The target is a type II toxin-antitoxin system RelE/ParE family toxin from Mannheimia haemolytica.

Target sequence: MSQFGVQQTESYFADLKHILNLLADFPTMGTSAEHIRGGLRMHTHQSHTIYYRIKADHIFIVRILHNQMNHKRYI

Starting nanobody, numbered sequentially along the chain: QVQLQESGGGLVQAGDSLRLSCAASGRTSGIKAMGWFRQAPGKEREFVAASRRGNYYADSVKGRFTISRNNAKNTVYLQMNSLKPEDTAVYYCVAGVRESYGYDSSGRRRNYWGQGTQVTVSS

The predicted pose of the binder on its target:
């Protein structure tokens, strides 16, 4: 992996971690993915979409899928 | 356990600015994040902006709205510039609070919501 690729990858994952923490704090900031599965929510961050469910005191991360994938096939 | 008081809503014209404020009181030591959601008539409540370890915005407001916090006062602000009729909504302040009970400190999170403040943008 080139040094530019490594720096971009590390920054991307650090930012993804911050977004996951924010989703945990504010579960309704994502949008409904009811068209895929009942009760499912989603939030797109850069090149990935986070699919999750809201629980009483936390969120449950179902999948994190690259935007180029057919998401219905992999959920 | 946490009370939120919004202020600063009102009726303005397109292109105007407004500044919303939200003060938290009560057991505020566990507040990890503060933010704003909005709800237009007939629509679901939607995310607007949040402050945690950074500032985050919905795409529809990015570049026009700015969130800021005064942690000493447990107050969050939303500066809304270049307002559009589409921004018409009730704006709700939210606080994300981590609550630990002696047996489980790993992720008990609660949201506390304000009563909302109406923002109306006429064309």
């Amino acid at each position: 992996m080139s040094q530019f690729g490594v720096q971009q990858t590390e920054s991307y994952f650090a930012d993804l971690k911050h977004i996951l923490n924010l989703l945990a704090d504010f579960p309704t900031m994502g949008t409904s993915a009811e068209h895929i599965r009942g009760g499912l929510r989603m939030h797109t961050h850069q090149s990935h979409t986070i699919y999750y469910r809201i629980k009483a005191d936390h969120i449950f991360i179902v999948r994190i899928l690259h935007n180029q994938m057919n998401h219905k096939r992999y959920i | 356990q946490v009370q939120l008081q919004e202020s600063g809503g009102g009726l303005v014209q397109a292109g105007d600015s407004l500044r919303l404020s939200c003060a938290a009181s009560g057991r505020t030591s566990g507040i990890k994040a503060m933010g704003w959601f909005r709800q237009a008539p007939g629509k679901e409540r939607e995310f607007v902006a949040a402050s945690r370890r950074g500032n985050y915005y919905a795409d529809s407001v990015k570049g026009r709205f700015t969130i800021s916090r005064n942690n000493a006062k447990n107050t969050v602000y939303l500066q809304m510039n270049s307002l559009k009729p589409e921004d018409t909504a009730v704006y709700y302040c939210v606080a994300g609070v981590r609550e630990s009970y002696g047996y489980d400190s790993s992720g008990r999170r609660r949201n506390y919501w304000g009563q909302g403040t109406q923002v109306t943008v006429s064309s």

All structures and outcomes here are computed predictions, and none comes from an experiment.

## Mutant 1: K32H, Y56L, R108H

What happens when K32H, Y56L and R108H change all three CDR loops at once? Predicted affinity decreases. Originally, K32 grazes target D25, Y56 rests against target I19 and L22, and R108 forms a salt bridge with target D57. The mutant cannot be placed reliably, and no single change can be blamed.

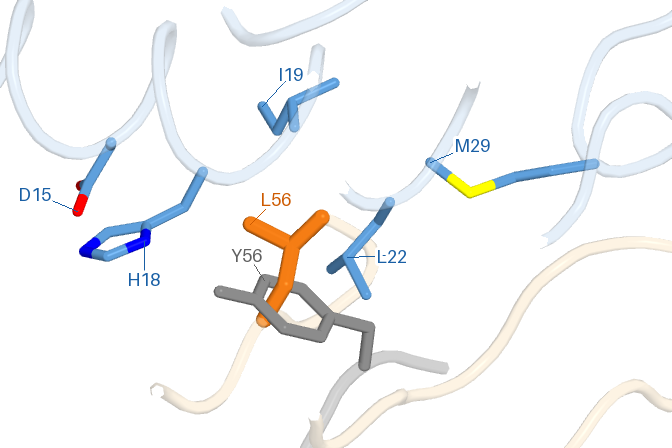
Y56L near target H18, I19, L22 and M29, with the old side chain gray, the new one orange and target residues blue. Each close-up shows one of several predicted models, with close polar atoms joined by dashes; some don't hold up in repeat predictions, and the text doesn't count them.

## Mutant 2: R108F

Does R108F, in CDR3, make a difference? Predicted affinity stays about level. The salt bridge to target D57 disappears and phenylalanine finds no lasting partner, which suggests that this charge pair contributes little.

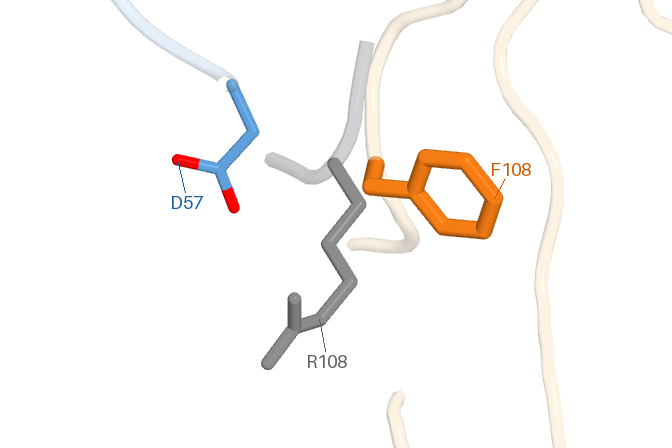
R108F with target D57.

## Mutant 3: N111Y

How does N111Y fare in CDR3? The mutant is expected to be a weaker binder. N111 hydrogen-bonds to the backbone of target D25 and lies against target F26. Tyrosine's placement is uncertain, but it may be too large to reproduce that fit.

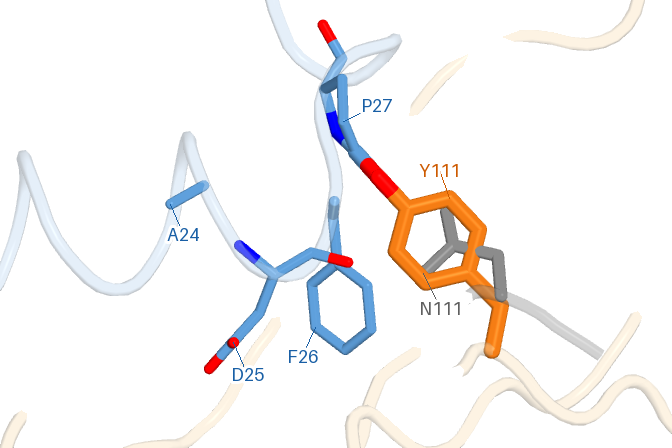
N111Y beside target A24, D25, F26 and P27.

## Mutant 4: Y56R, G96L, N111L

What comes of combining Y56R in CDR2 with G96L and N111L in CDR3? The result is a large predicted loss. It removes the ring covering target I19 and L22, adds bulk where glycine skims target F26, and drops the amide that bonds to target D25's backbone. Any of these could matter, and no dependable bound structure emerges.

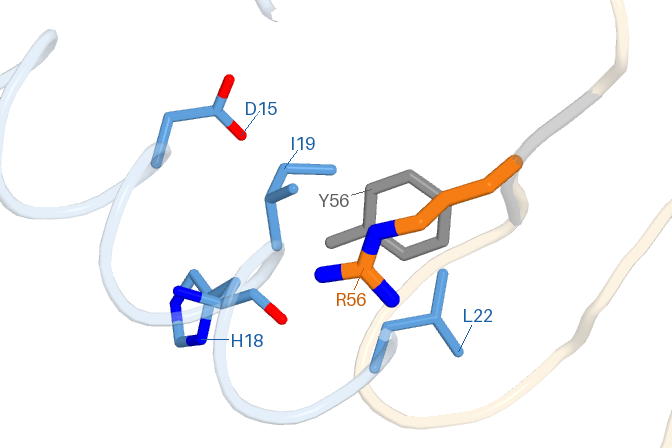
Y56R, overlaid on the earlier design's pose, near target D15, H18, I19 and L22.

## Mutant 5: A33V, Y56A, R109K

What do A33V, Y56A and R109K do together? Predicted affinity is lower. In CDR1, V33 keeps target F26 and also reaches D25, but A56 only brushes the patch that tyrosine covered. In CDR3, K109 trades arginine's salt bridge with target D25 for a hydrogen bond to target A24's backbone. Target H18 loses binder R53 and bonds to binder G54's backbone. Lost packing and charge pairing are plausible causes, though their effects cannot be separated.

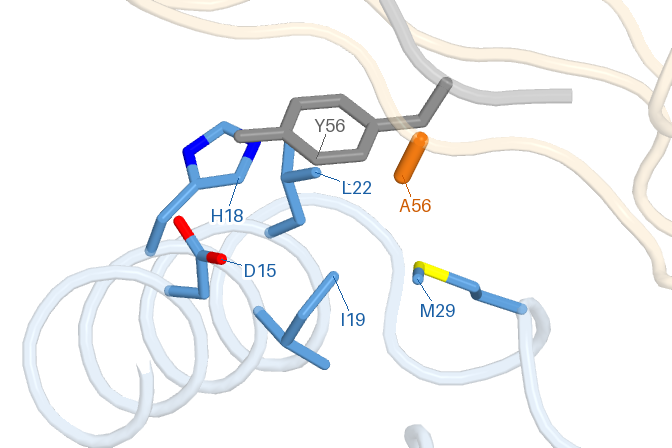
Y56A near target D15, H18, I19, L22 and M29.

## Mutant 6: G96I

What is the effect of G96I alone? Predicted affinity falls. Glycine makes only glancing contact with target F26, and the model cannot settle on a position for the mutant. A branched, nonpolar side chain may fit poorly so near the charged target D25.

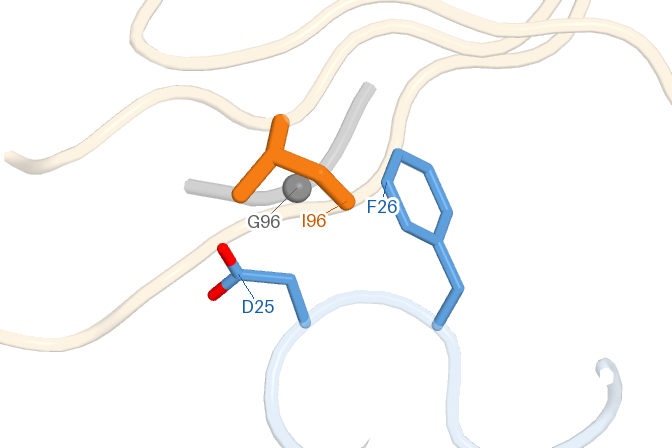
G96I beside target D25 and F26.

## Mutant 7: V94M

And V94M, at the base of CDR3? This is a predicted loss. Valine sits against target F26. The longer methionine might crowd that ring, although the modelled complex is too uncertain to show it.

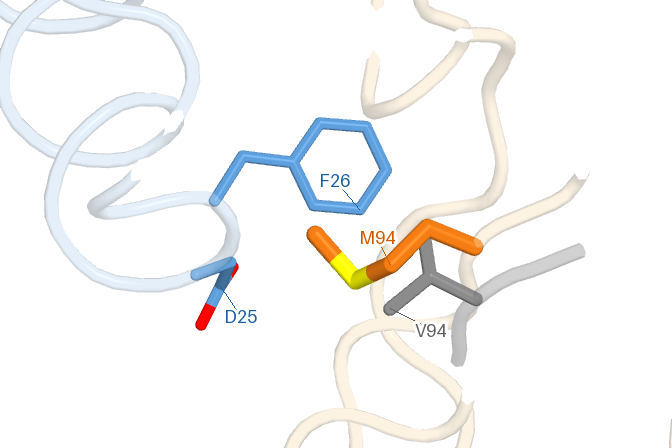
V94M beside target D25 and F26.

## Mutant 8: Y56F

How does the binder respond to Y56F? Predicted affinity is essentially unchanged. Phenylalanine still covers target I19 and L22 and also touches H18. In this design, the tyrosine hydroxyl appears dispensable.

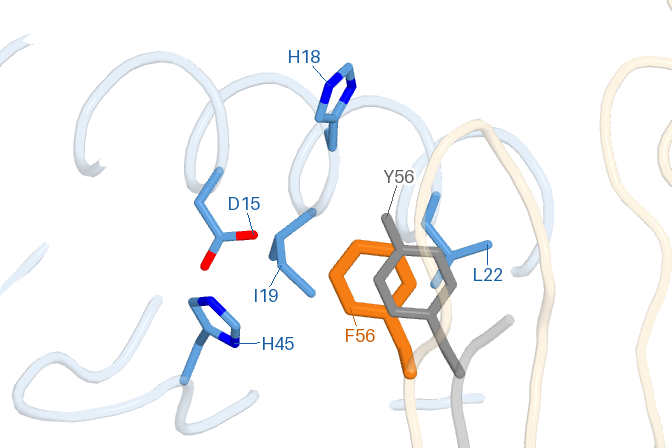
Y56F near target H18, I19, L22 and H45.

## Mutant 9: G96H

What does G96H do in CDR3? Predicted affinity increases, and this mutant becomes the running best. Where glycine hardly reached target F26, histidine packs against D25 and F26 and hydrogen-bonds to D25's side chain and backbone. Binder R109 also gains a bond to target A24's backbone. A flat, polar ring seems to suit this meeting of acidic and aromatic residues in a way that isoleucine does not.

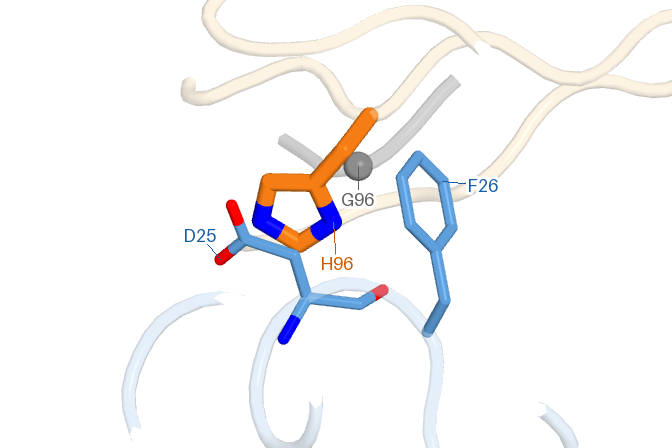
G96H beside target D25 and F26.

## Mutant 10: H96N

How does H96N compare with the running best? It is expected to bind more weakly. Asparagine retains the packing and the bond to target D25's backbone, but misses D25's side chain. Binder R109's bond to target A24 also goes. Histidine's fuller hydrogen bonding probably accounts for its advantage, and H96 stays.

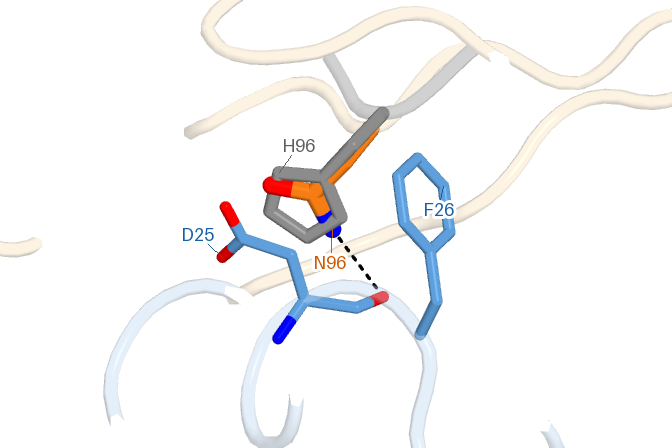
H96N beside target D25 and F26.

## Mutant 11: G54F

What follows from G54F in CDR2? Predicted affinity is higher, so F54 joins H96 in the running best. Glycine has no stable contact, whereas phenylalanine lies across target H18, I19 and L22. Binder Y56 now packs against target M29 and H43 and hydrogen-bonds to H43. Covering more of the helix's nonpolar face likely outweighs the packing lost between binder R52 and target N21, and between binder R109 and target A24.

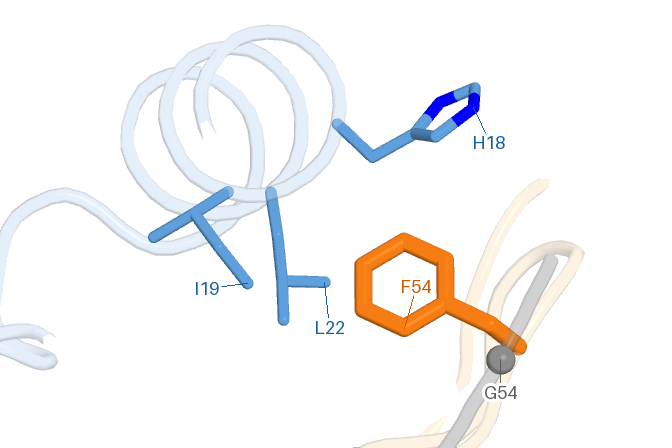
G54F with target H18, I19 and L22.

## Mutant 12: D104G

Does D104G, in CDR3, alter the picture? Predicted affinity holds about steady. Neither residue makes a persistent contact with the target, so the change has little to act on. It is not carried forward.

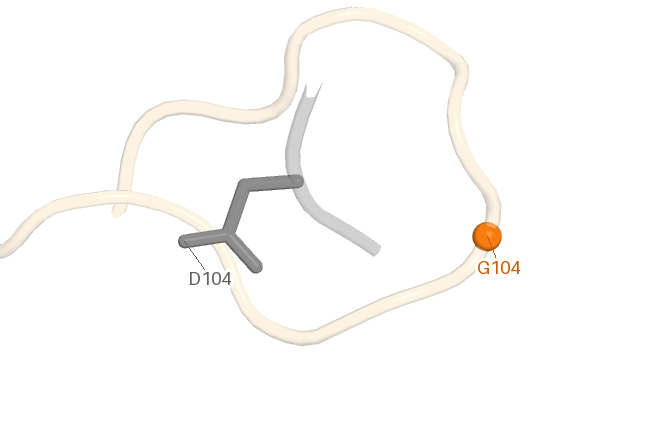
D104G, with the old binder overlaid on the new pose and no target residue close enough to draw.

## Mutant 13: A33Q, R52Y, Y56T

What about A33Q, R52Y and Y56T together? Predicted affinity decreases sharply. Q33 adds a hydrogen bond to target D25, but Y52 touches target H18 instead of forming arginine's salt bridge with D25. T56 keeps target L22 and bonds to H18, while giving up tyrosine's packing on I19 and M29 and its hydrogen bonds to H43 and H45. Binder F54 also loses target I19. The new bonds apparently cannot offset these combined losses.

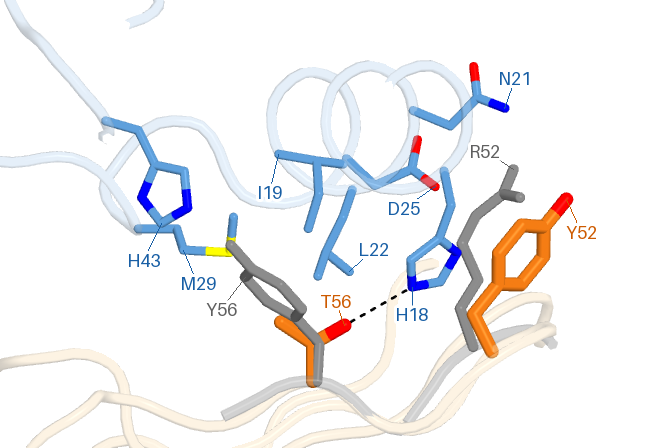
Y56T and R52Y with target H18, I19, L22, D25, M29 and H43.

## Mutant 14: A95T

Where does A95T, in CDR3, leave the design? There is no clear predicted gain or loss. Threonine, like alanine, only grazes target F26, and the running best keeps A95.

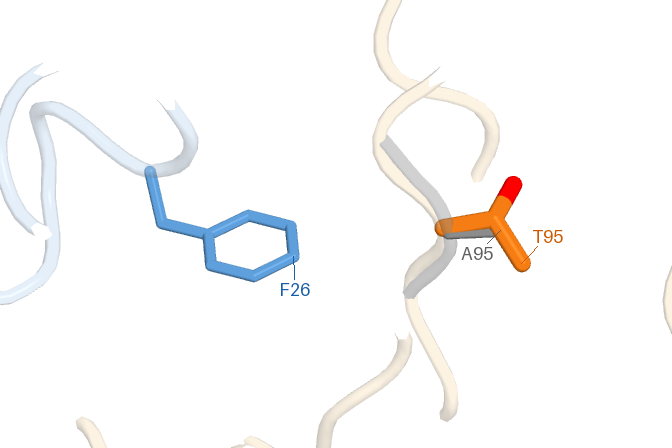
A95T beside target F26.

## Mutant 15: F54M, Y56A, R109F

How do F54M, Y56A and R109F play out? The mutant is expected to be a much weaker binder. M54 leaves target L22 and reaches D15, A56 retains only target M29, and F109 loses the salt bridge to target D25. Binder F37 and A50 also shed packing, while R52 and R53 gain some. Removing aromatic cover and a charge pair together probably explains the drop, with neither isolated.

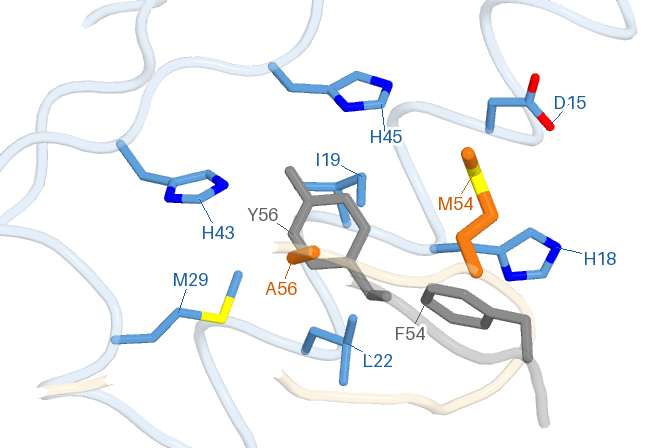
Y56A and F54M with target H18, I19, L22, M29, H43 and H45.

## Mutant 16: Y56M

What does Y56M do by itself? Predicted affinity is far lower. Methionine still touches target I19 and L22, but loses M29 and the packing and hydrogen bonds with H43 and H45. Binder R52 regains target N21, to little apparent benefit. With F54 present, tyrosine seems valuable for spanning helix and strand. The earlier tolerance of Y56F came before F54 and may no longer apply.

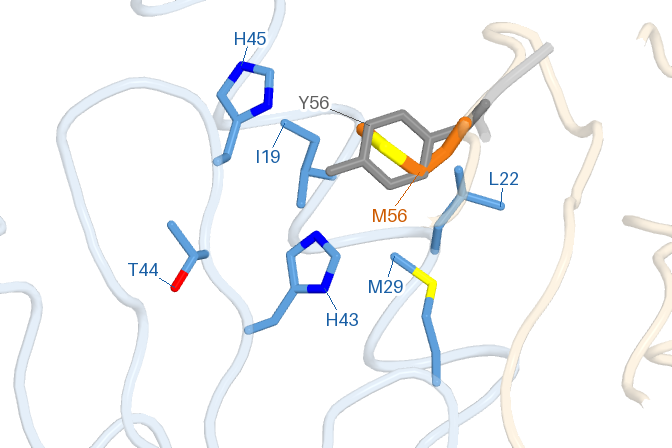
Y56M with target I19, L22, M29, H43 and H45.

## Mutant 17: N111H

What is the outcome of N111H? It brings a large predicted loss. Asparagine bonds to target D25's backbone and touches F26, whereas the histidine mutant yields no trustworthy arrangement. Together with N111Y, this suggests that a ring fits poorly here, even one able to hydrogen-bond.

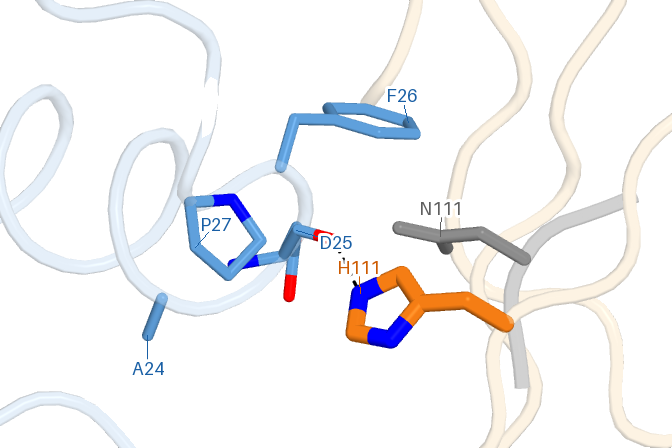
N111H beside target A24, D25, F26 and P27.

## Mutant 18: R53G, A95T, D104G

What happens when R53G in CDR2 accompanies A95T and D104G? Predicted affinity increases, and all three enter the running best. R53's faint contact with target H18 vanishes, T95 still skims target F26, and position 104 remains out of contact. Binder R52 gains packing against target N21 and D25. Glycine might let CDR2 settle differently, and the other two changes were each neutral alone. However, R53G is never tried alone, so the cause remains uncertain.

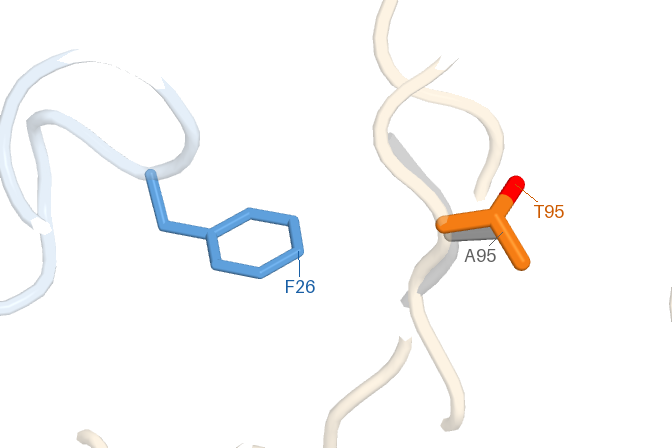
A95T with target F26.

## What this target wants

The best design overall is mutant 18, which carries R53G, G54F, A95T, G96H and D104G. Its predicted affinity is far higher than that of the starting nanobody, with moderate confidence in the modelled interface.

Final sequence: QVQLQESGGGLVQAGDSLRLSCAASGRTSGIKAMGWFRQAPGKEREFVAASRGFNYYADSVKGRFTISRNNAKNTVYLQMNSLKPEDTAVYYCVTHVRESYGYGSSGRRRNYWGQGTQVTVSS

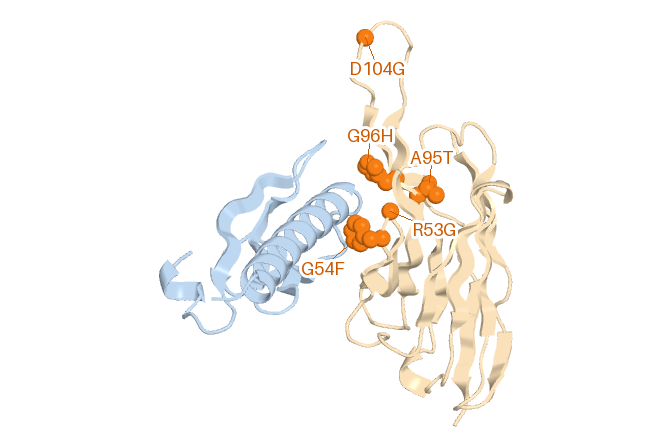
The final complex, with the target pale blue, the binder pale orange and side chains that differ from the start as orange spheres.

The predictions favor aromatic cover for the target's helix. Binder F54 lies over H18, I19 and L22, and binder Y56 extends from I19 and L22 to M29, H43 and H45, hydrogen-bonding to the strand histidines.

Around target D25, they favor positive or polar partners: binder R52 and R109 for salt bridges, H96 for side-chain and backbone hydrogen bonds, and the compact N111 for the backbone. Target F26 sits among the small binder residues A33, A50 and V94, while framework F37 and F47 cover target M29.

The predictions argue against methionine at binder positions 56 and 94, isoleucine at 96 and rings at 111. Replacing R52 or R109 also looks risky, although both are changed only in combinations. Binder positions 95, 104 and 108 tolerate the single changes tried and appear to carry little of the interface.